Researcher: The target is a molybdopterin oxidoreductase from Paracholeplasma, possibly just one domain of it.

Target sequence: MTKTMTCIRCPIGCQLMIHDNEITGNRCKRGYEYARQELSCPKRLVTTTTKTTSKLTPRLPVKTDDMIEKKYVFEVIDASRKIIVSPPINVGDVLIENLFGTGVNLISTKKIER

Starting minibinder sequence: SLAERFIDEMLDSLQSNFPELEFELDLDEDRNILILTFEYDGKEYEIHLDASGIDFRNLTEEEFDEEFDIELYFMADLVIEIIEN

Here is the predicted structure of the unmutated complex.
């Protein structure tokens, strides 16, 4: 995939080209670093656990249902540690909706009956 | 320390069981969270396993022996769920 952009880090305004995660067209380190920041979009699929009232399954595996920006990862973990869920739980049940206004949900990855 | 040994042995075991993946394993000692990071199918994954039943700062040999396999199995199962789904 090829993407072009104009570097805004210096007055020259170099036209940068990003192809298959490779950067060309930069004339200085600032242009390279600018394109790397745009190319490197640190998002994660986050898997963690929540507490349950089940004696058989005290920790429920859960995940974000889409990529979320890395800056939210610890907040997802903190939110997951604050809830306690009760069986029955099905795969895909939404446990926390719209995490931090991102539109990403926390969902169960495991069915627990009791 | 026993905490460092716990991490090193878990990482070694995970690398042996999933040779095509490259793992990084870290410990948040303040929160007692095991953090496993890897790339699969072009996506970055982070598993944060809440091991709050273990006090890694004061980990004893007895706790190590009791808890290591439980946490290793749970972590490996989470990795399996990611790569198979």
């Amino acid at each position: 995939m090829t993407k072009t952009m104009t570097c805004i880090r210096c007055p020259i305004g170099c036209q940068l080209m990003i192809h298959d995660n490779e950067i060309t067209g930069n004339r200085c380190k600032r242009g390279y670093e600018y394109a790397r920041q745009e190319l490197s979009c640190p998002k994660r699929l986050v898997t963690t656990t929540t507490k349950t009232t089940s004696k058989l399954t005290p920790r429920l595996p859960v995940k974000t249902d889409d990529m979320i920006e890395k800056k939210y990862v610890f907040e997802v973990i903190d939110a997951s540690r604050k809830i306690i869920v009760s069986p029955p739980i099905n795969v895909g049940d939404v446990l926390i909706e719209n995490l931090f206004g991102t539109g990403v949900n926390l969902i169960s990855t495991k069915k627990i009956e009791r | 320390s026993l905490a460092e040994r716990f991490i090193d042995e878990m990482l070694d075991s995970l690398q042996s069981n999933f040779p095509e993946l490259e793992f990084e394993l870290d410990l948040d000692e303040d929160r007692n969270i095991l953090i496993l990071t890897f790339e699969y199918d072009g996506k970055e994954y982070e598993i944060h396993l809440d091991a709050s039943g273990i006090d890694f700062r004061n980990l004893t040999e007895e706790e190590f022996d009791e808890e290591f396999d439980i946490e290793l199995y749970f972590m490996a199962d989470l990795v399996i769920e990611i790569i198979e789904n």

Modeller: All the structures and binding outcomes here are computed by a model, and none is measured.

Researcher: The starting design is our reference. What does Glu81Val do? Glu81, in the binder's second helix, only grazes the target's Thr109.

Modeller: The design is predicted to bind worse, and the model cannot place it on the target with confidence. Valine removes a charge, and its branching close to the backbone suits helices poorly. Either could matter, but so faint a contact does not explain the loss. Glu81 stays.

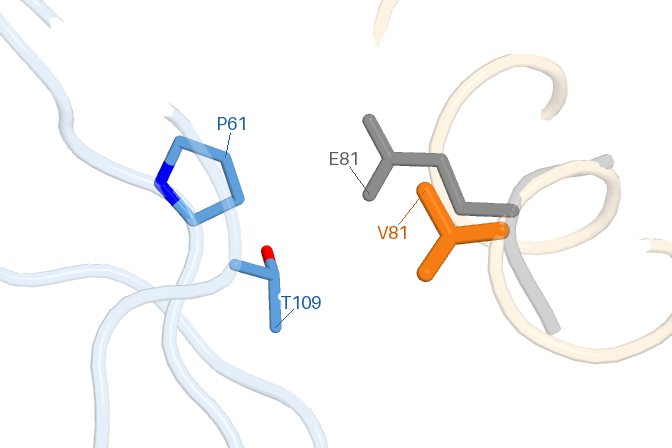
Glu81Val laid onto the reference pose near the target's Pro61 and Thr109, with the old side chain gray, the new one orange and target residues blue. Only one of the repeated predictions is pictured each time, with dashes for its possible hydrogen bonds; a bond that most other predictions lack is treated as absent in the text.

Researcher: What about Ile47Ala? Ile47 is in the binder's third strand, in marginal contact with the target's Thr47.

Modeller: It underperforms in silico and has no reliable pose. Isoleucine favors strands and fills much more space than alanine, so it may support the binder's strand in a way that its light target contact does not reveal. The reference is unchanged.

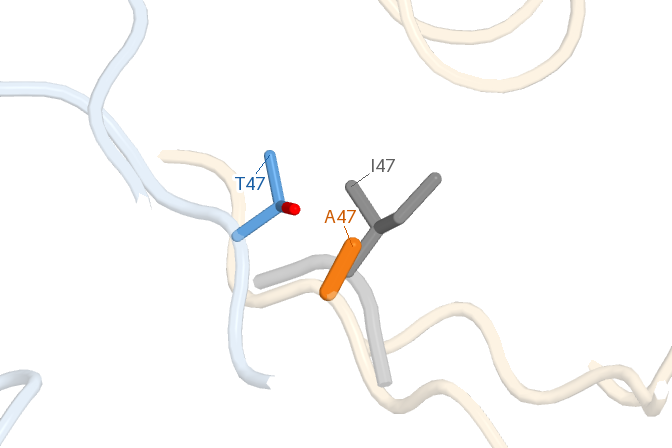
Ile47Ala laid onto the reference pose, with the target's Thr47.

Researcher: Next door is Glu46Asp. The binder's Glu46 lies against the target's Arg44 and forms a salt bridge with it, while its backbone hydrogen-bonds to the target's Leu45 and Thr47.

Modeller: The modelled interaction gets weaker, and the binding position becomes uncertain. Keeping the negative charge is evidently not enough. Aspartate is shorter, offers less nonpolar surface and is a poor strand former, which could matter where binder and target pair backbone to backbone. The swap is dropped.

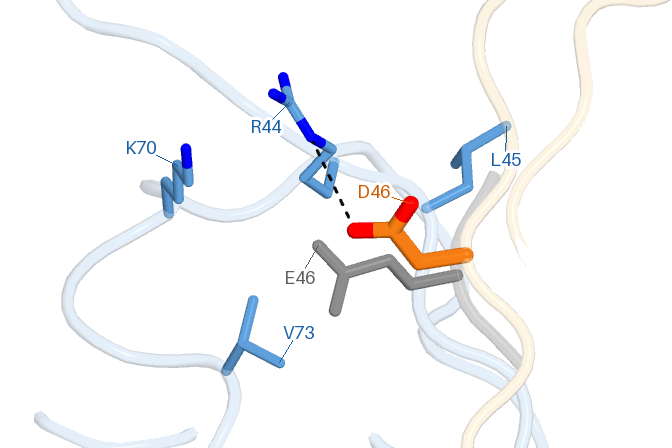
Glu46Asp with the target's Arg44, Leu45, Lys70 and Val73.

Researcher: How do His48Ala and Ser52Asp fare together? His48, on the same binder strand, makes backbone hydrogen bonds with the target's Thr47 and Thr48 and rests against its Val73 and Ile77. Ser52, in a binder loop, just brushes the target's Arg81.

Modeller: This design outperforms the reference in silico and replaces it, with both swaps carried forward. Ala48 keeps the backbone bonds and the Ile77 contact but gives up Val73, and Asp52 has no lasting partner on the target. Elsewhere, the binder's Arg31 and Ile35 now meet the target's Phe74, and its Ile33 meets Ile77. Removing the bulky histidine may let the target's helix settle against the binder, though neither swap can be credited alone.

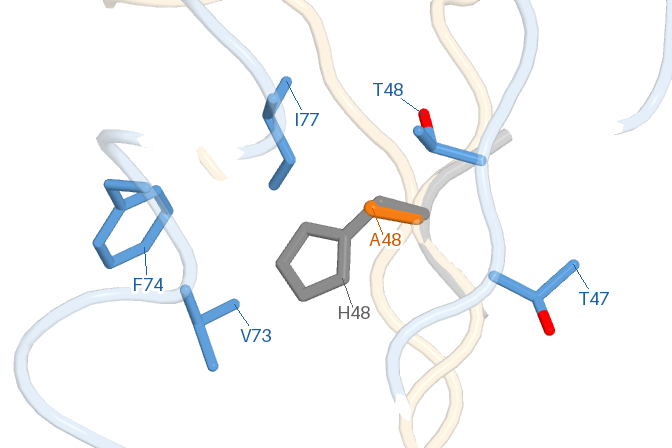
His48Ala with the target's Thr47, Thr48, Val73, Phe74 and Ile77.

Researcher: And Ile33Leu, in the binder's second strand, where the isoleucine sits against the target's Ile77?

Modeller: The modelled interaction gets stronger. Leu33 touches Phe74, Ile77 and Arg81 along the target's helix, and the binder's Ile47 now rests against the target's Thr47. Leucine is the same size as isoleucine but branches farther from the backbone, which probably spreads its nonpolar surface better over this helix. This design becomes the reference.

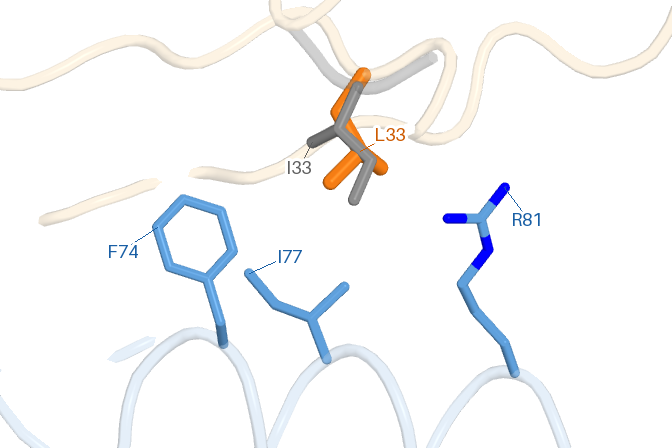
Ile33Leu with the target's Phe74, Ile77 and Arg81.

Researcher: What happens with Glu81Tyr? The binder's glutamate still makes only glancing contact with the target's Thr109.

Modeller: Predicted binding is far worse, with no trustworthy pose. Small valine and large tyrosine both lose ground here, so the missing charge or polarity is a plausible common cause. The contacts cannot confirm that. We keep Glu81.

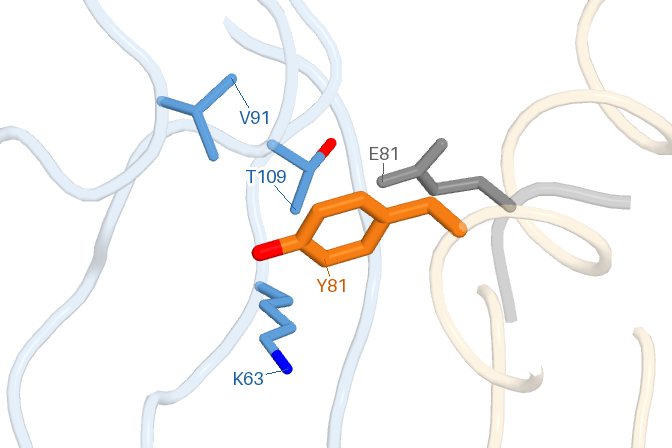
Glu81Tyr with the target's Lys63, Val91 and Thr109.

Researcher: Suppose Glu81Tyr comes with Glu71Asp. Both are in the binder's second helix, where Glu81 skims the target's Thr109 and Glu71 forms a salt bridge with its Arg59.

Modeller: The pair underperforms by a wide margin, again without a dependable placement. A shorter acid might struggle to reach Arg59, but Glu81Tyr causes a large drop by itself, so this says little about Asp71. Neither swap is kept.

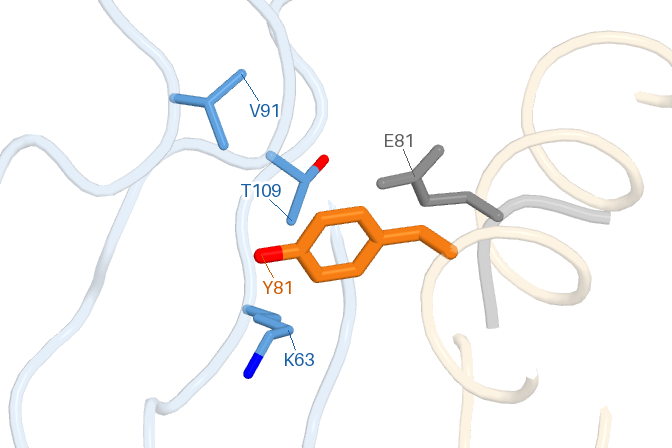
Glu81Tyr in the design that also carries Glu71Asp, with the target's Lys63, Val91 and Thr109.

Researcher: Back on the third strand, the binder's Ile47 lies against the target's Thr47. What does Ile47Phe do?

Modeller: The modelled interaction gets much weaker. Phe47 still touches Thr47, and the binder's Leu49 even gains contact with the target's Thr48, so the contacts do not account for the drop. Since alanine also does worse, I infer that this position needs something close to isoleucine's size and shape. Ile47 remains.

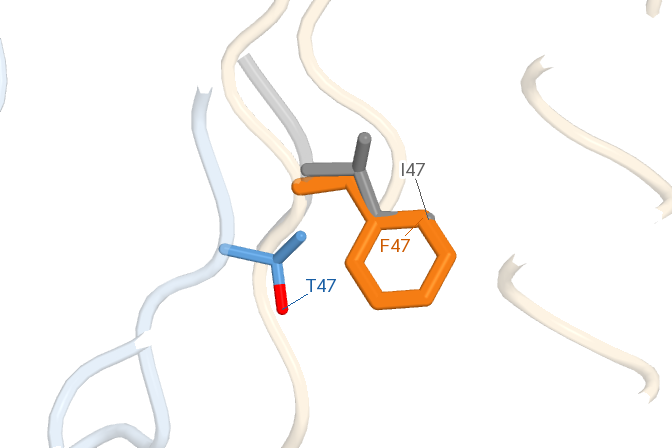
Ile47Phe with the target's Thr47.

Researcher: What about Asp77Glu? Asp77 is in the binder's second helix and has no consistent contact with the target.

Modeller: It is predicted to bind far worse, and the model finds no convincing arrangement for the complex. The swap keeps the charge and adds only a methylene group, and no contact explains the effect. Even a conservative change can be costly in these predictions. Asp77 stays.

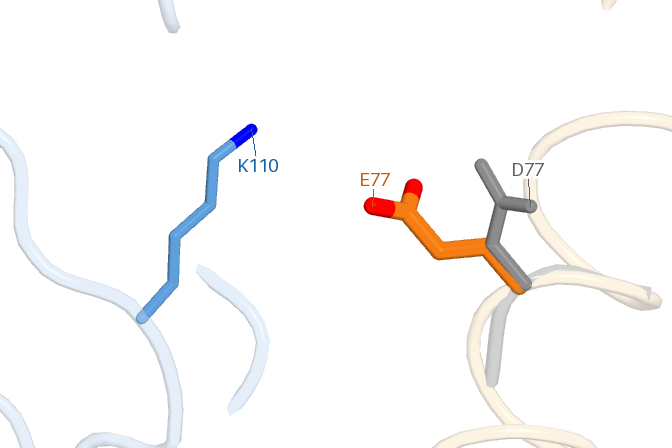
Asp77Glu laid onto the reference pose, with the target's Lys110.

Researcher: Then Ala48Ser. The binder's alanine touches the target's Ile77, and its backbone bonds to the target's Thr47 and Thr48.

Modeller: This one underperforms in silico. Ser48 keeps those contacts, but its neighbors shift. The binder's Glu44 gains a salt bridge with the target's Arg44, while its Glu46 loses contact with Val73. The binder's Asp50 comes against the target's Arg81 and loses a backbone hydrogen bond to Arg59. A hydroxyl is probably less welcome than a plain methyl beside the nonpolar Ile77, so we keep alanine.

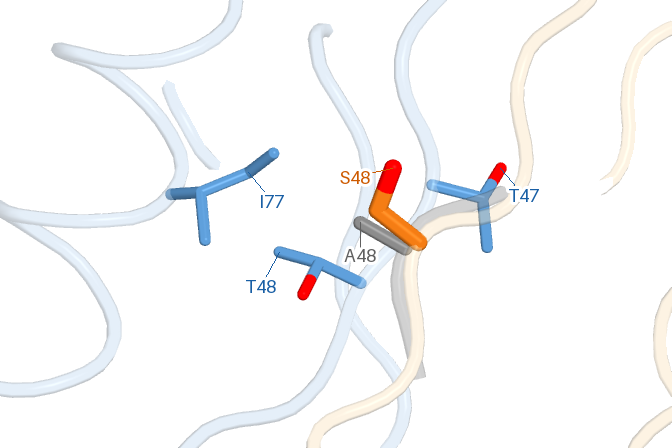
Ala48Ser with the target's Thr47, Thr48 and Ile77.

Researcher: How does Glu46Val do? In the current reference, the binder's Glu46 makes its backbone bonds to the target's Leu45 and Thr47 and touches Val73, without the earlier salt bridge.

Modeller: It is predicted to bind far better and becomes the reference. Val46 preserves the backbone bonds and fits against both Arg44 and Val73 of the target. Valine favors strands, and its methyl groups can cover Val73 and the hydrocarbon stem of the arginine. Taken with the aspartate result, this suggests that nonpolar fit and strand preference matter more here than a charge opposite to Arg44's.

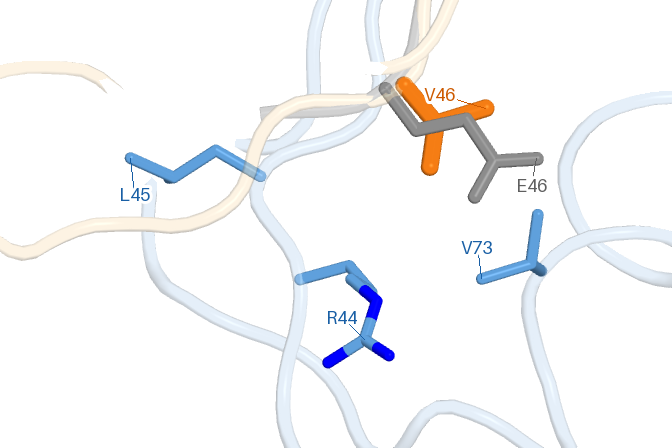
Glu46Val with the target's Arg44, Leu45 and Val73.

Researcher: What of Asn58Lys, in a binder loop where the asparagine makes no regular target contact?

Modeller: The modelled interaction is about the same. Lys58 finds no stable partner either, so the added charge seems to be too far from the target to matter. The reference keeps Asn58.

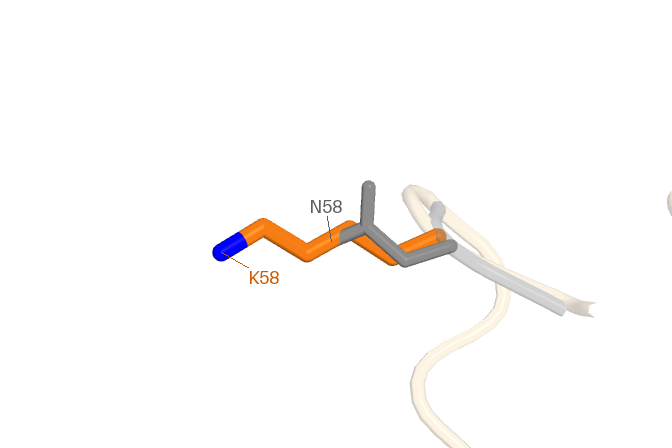
Asn58Lys, with no target residue near enough to be drawn.

Researcher: Now take Leu33Trp with Ile47His. The binder's Leu33 currently rests on the target's Ile77 and Arg81, and its Ile47 on the target's Thr47.

Modeller: The interaction gets much weaker in the model, which no longer settles on a pose. Tryptophan may be too large for the space beside the target's helix, and histidine puts a polar ring where other replacements for isoleucine already do worse. Either or both could be responsible, and both are discarded.

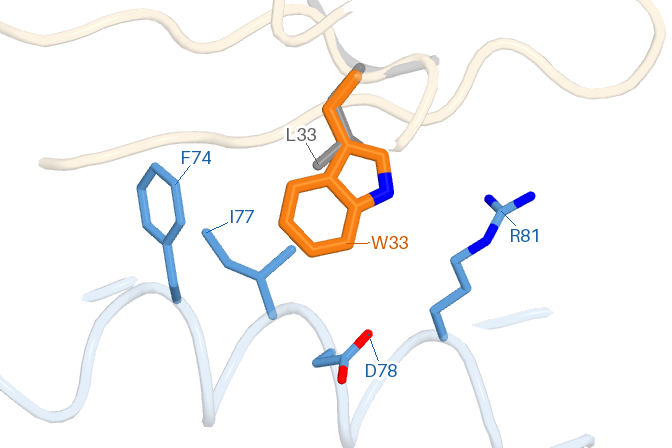
Leu33Trp in the design that also carries Ile47His, with the target's Phe74, Ile77, Asp78 and Arg81.

Researcher: And Ile7Ala? Ile7 is in the binder's first helix, with no persistent target contact.

Modeller: It performs about level with the reference in silico. Ala7 also stays clear of the target. The binder's Asp52 gains contact with the target's Arg59, while its Arg31 loses a salt bridge with the target's Asp78. Those shifts may offset each other or simply be minor. Ile7 is retained.

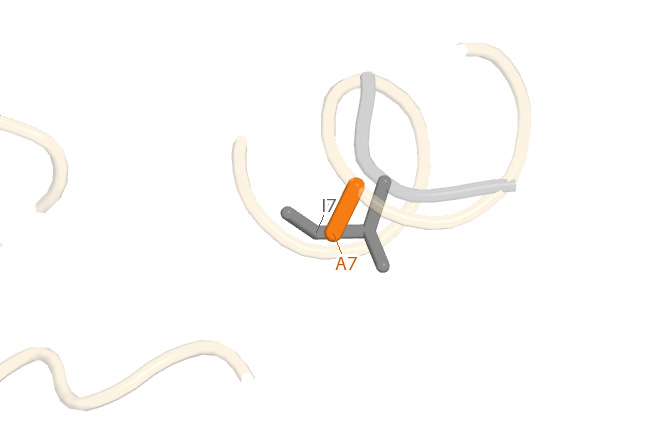
Ile7Ala, with no target residue close enough to be shown.

Researcher: What does Val46Ser do? The binder's valine sits against the target's Arg44 and Val73, with backbone bonds to its Leu45 and Thr47.

Modeller: The design is predicted to bind much worse. Ser46 keeps the backbone bonds but loses the packing against Arg44 and Val73. That supports the idea that strand pairing alone is insufficient and that this position needs nonpolar bulk. Val46 stays.

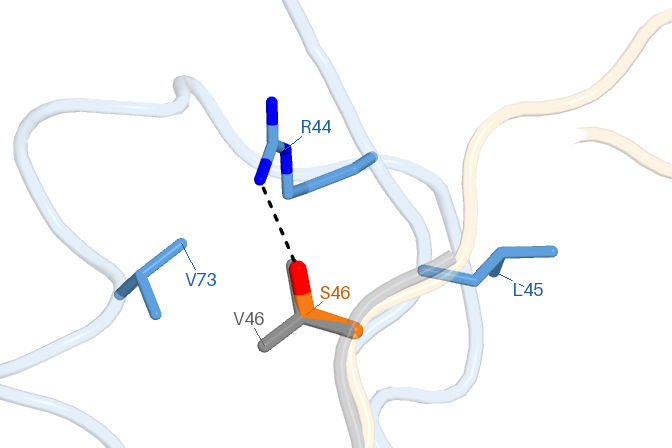
Val46Ser with the target's Arg44, Leu45 and Val73.

Researcher: What about Phe56Val, in a binder loop where the phenylalanine has no sustained contact with the target?

Modeller: Predicted binding is essentially unchanged. Val56 does not engage the target either, which probably explains the tolerance. The binder's Lys43 picks up a contact with the target's Met67, without evident benefit. The reference stands.

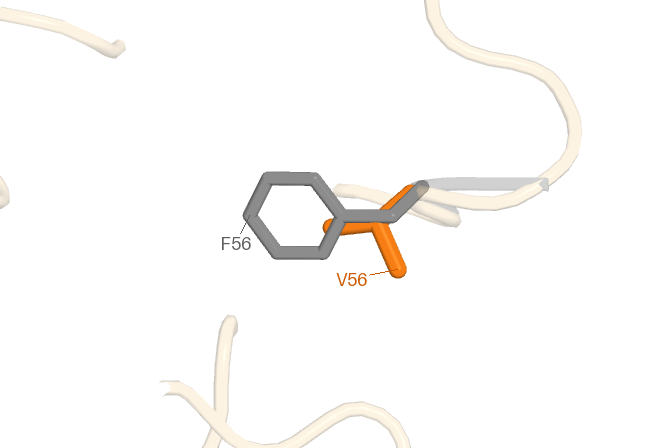
Phe56Val with the earlier binder laid onto the new pose and no target residue within drawing range.

Researcher: Which design is best overall?

Modeller: The one carrying Ile33Leu, Glu46Val, His48Ala and Ser52Asp. It is predicted to bind far better than the starting design, and its modelled interface is confident.

Its sequence is: SLAERFIDEMLDSLQSNFPELEFELDLDEDRNLLILTFEYDGKEYVIALDADGIDFRNLTEEEFDEEFDIELYFMADLVIEIIEN

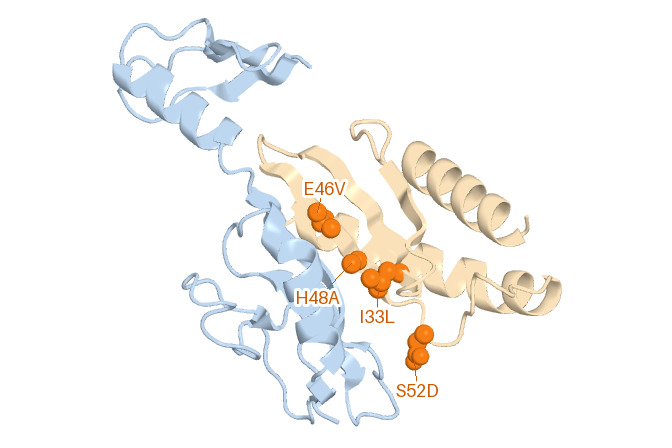
The whole final complex, with the target pale blue, the binder pale orange and the side chains that differ from the start as orange spheres.

Researcher: So what does this target want from a binder?

Modeller: The predictions favor a strand that pairs with the target's own, with binder residues 44, 46 and 48 making backbone hydrogen bonds to the target's Leu45, Thr47 and Thr48. Along that strand, they favor a branched nonpolar residue at 46 against the target's Arg44 and Val73, isoleucine at 47 against its Thr47, and a small nonpolar residue at 48 beside its Ile77.

On the target's helix, they favor leucine at binder position 33, against Ile77 and Arg81, with the binder's Ile35 and Arg31 meeting Phe74. The binder's own Phe74 lies against the target's Thr49 and Arg59, and its Leu78 against Thr47 and Pro61. Salt bridges join the binder's Arg31, Asp50 and Glu71 to the target's Asp78, Arg81 and Arg59, respectively. Apart from position 33, these supporting positions are not varied singly, so their best side chains remain open.

The predictions disfavor short polar residues at binder position 46, serine at 48, and alanine or phenylalanine at 47. They also favor leaving the binder's Asp77 and Glu81 alone, although these scarcely meet the target. The swaps at binder positions 7, 56 and 58, away from the interface, make little predicted difference.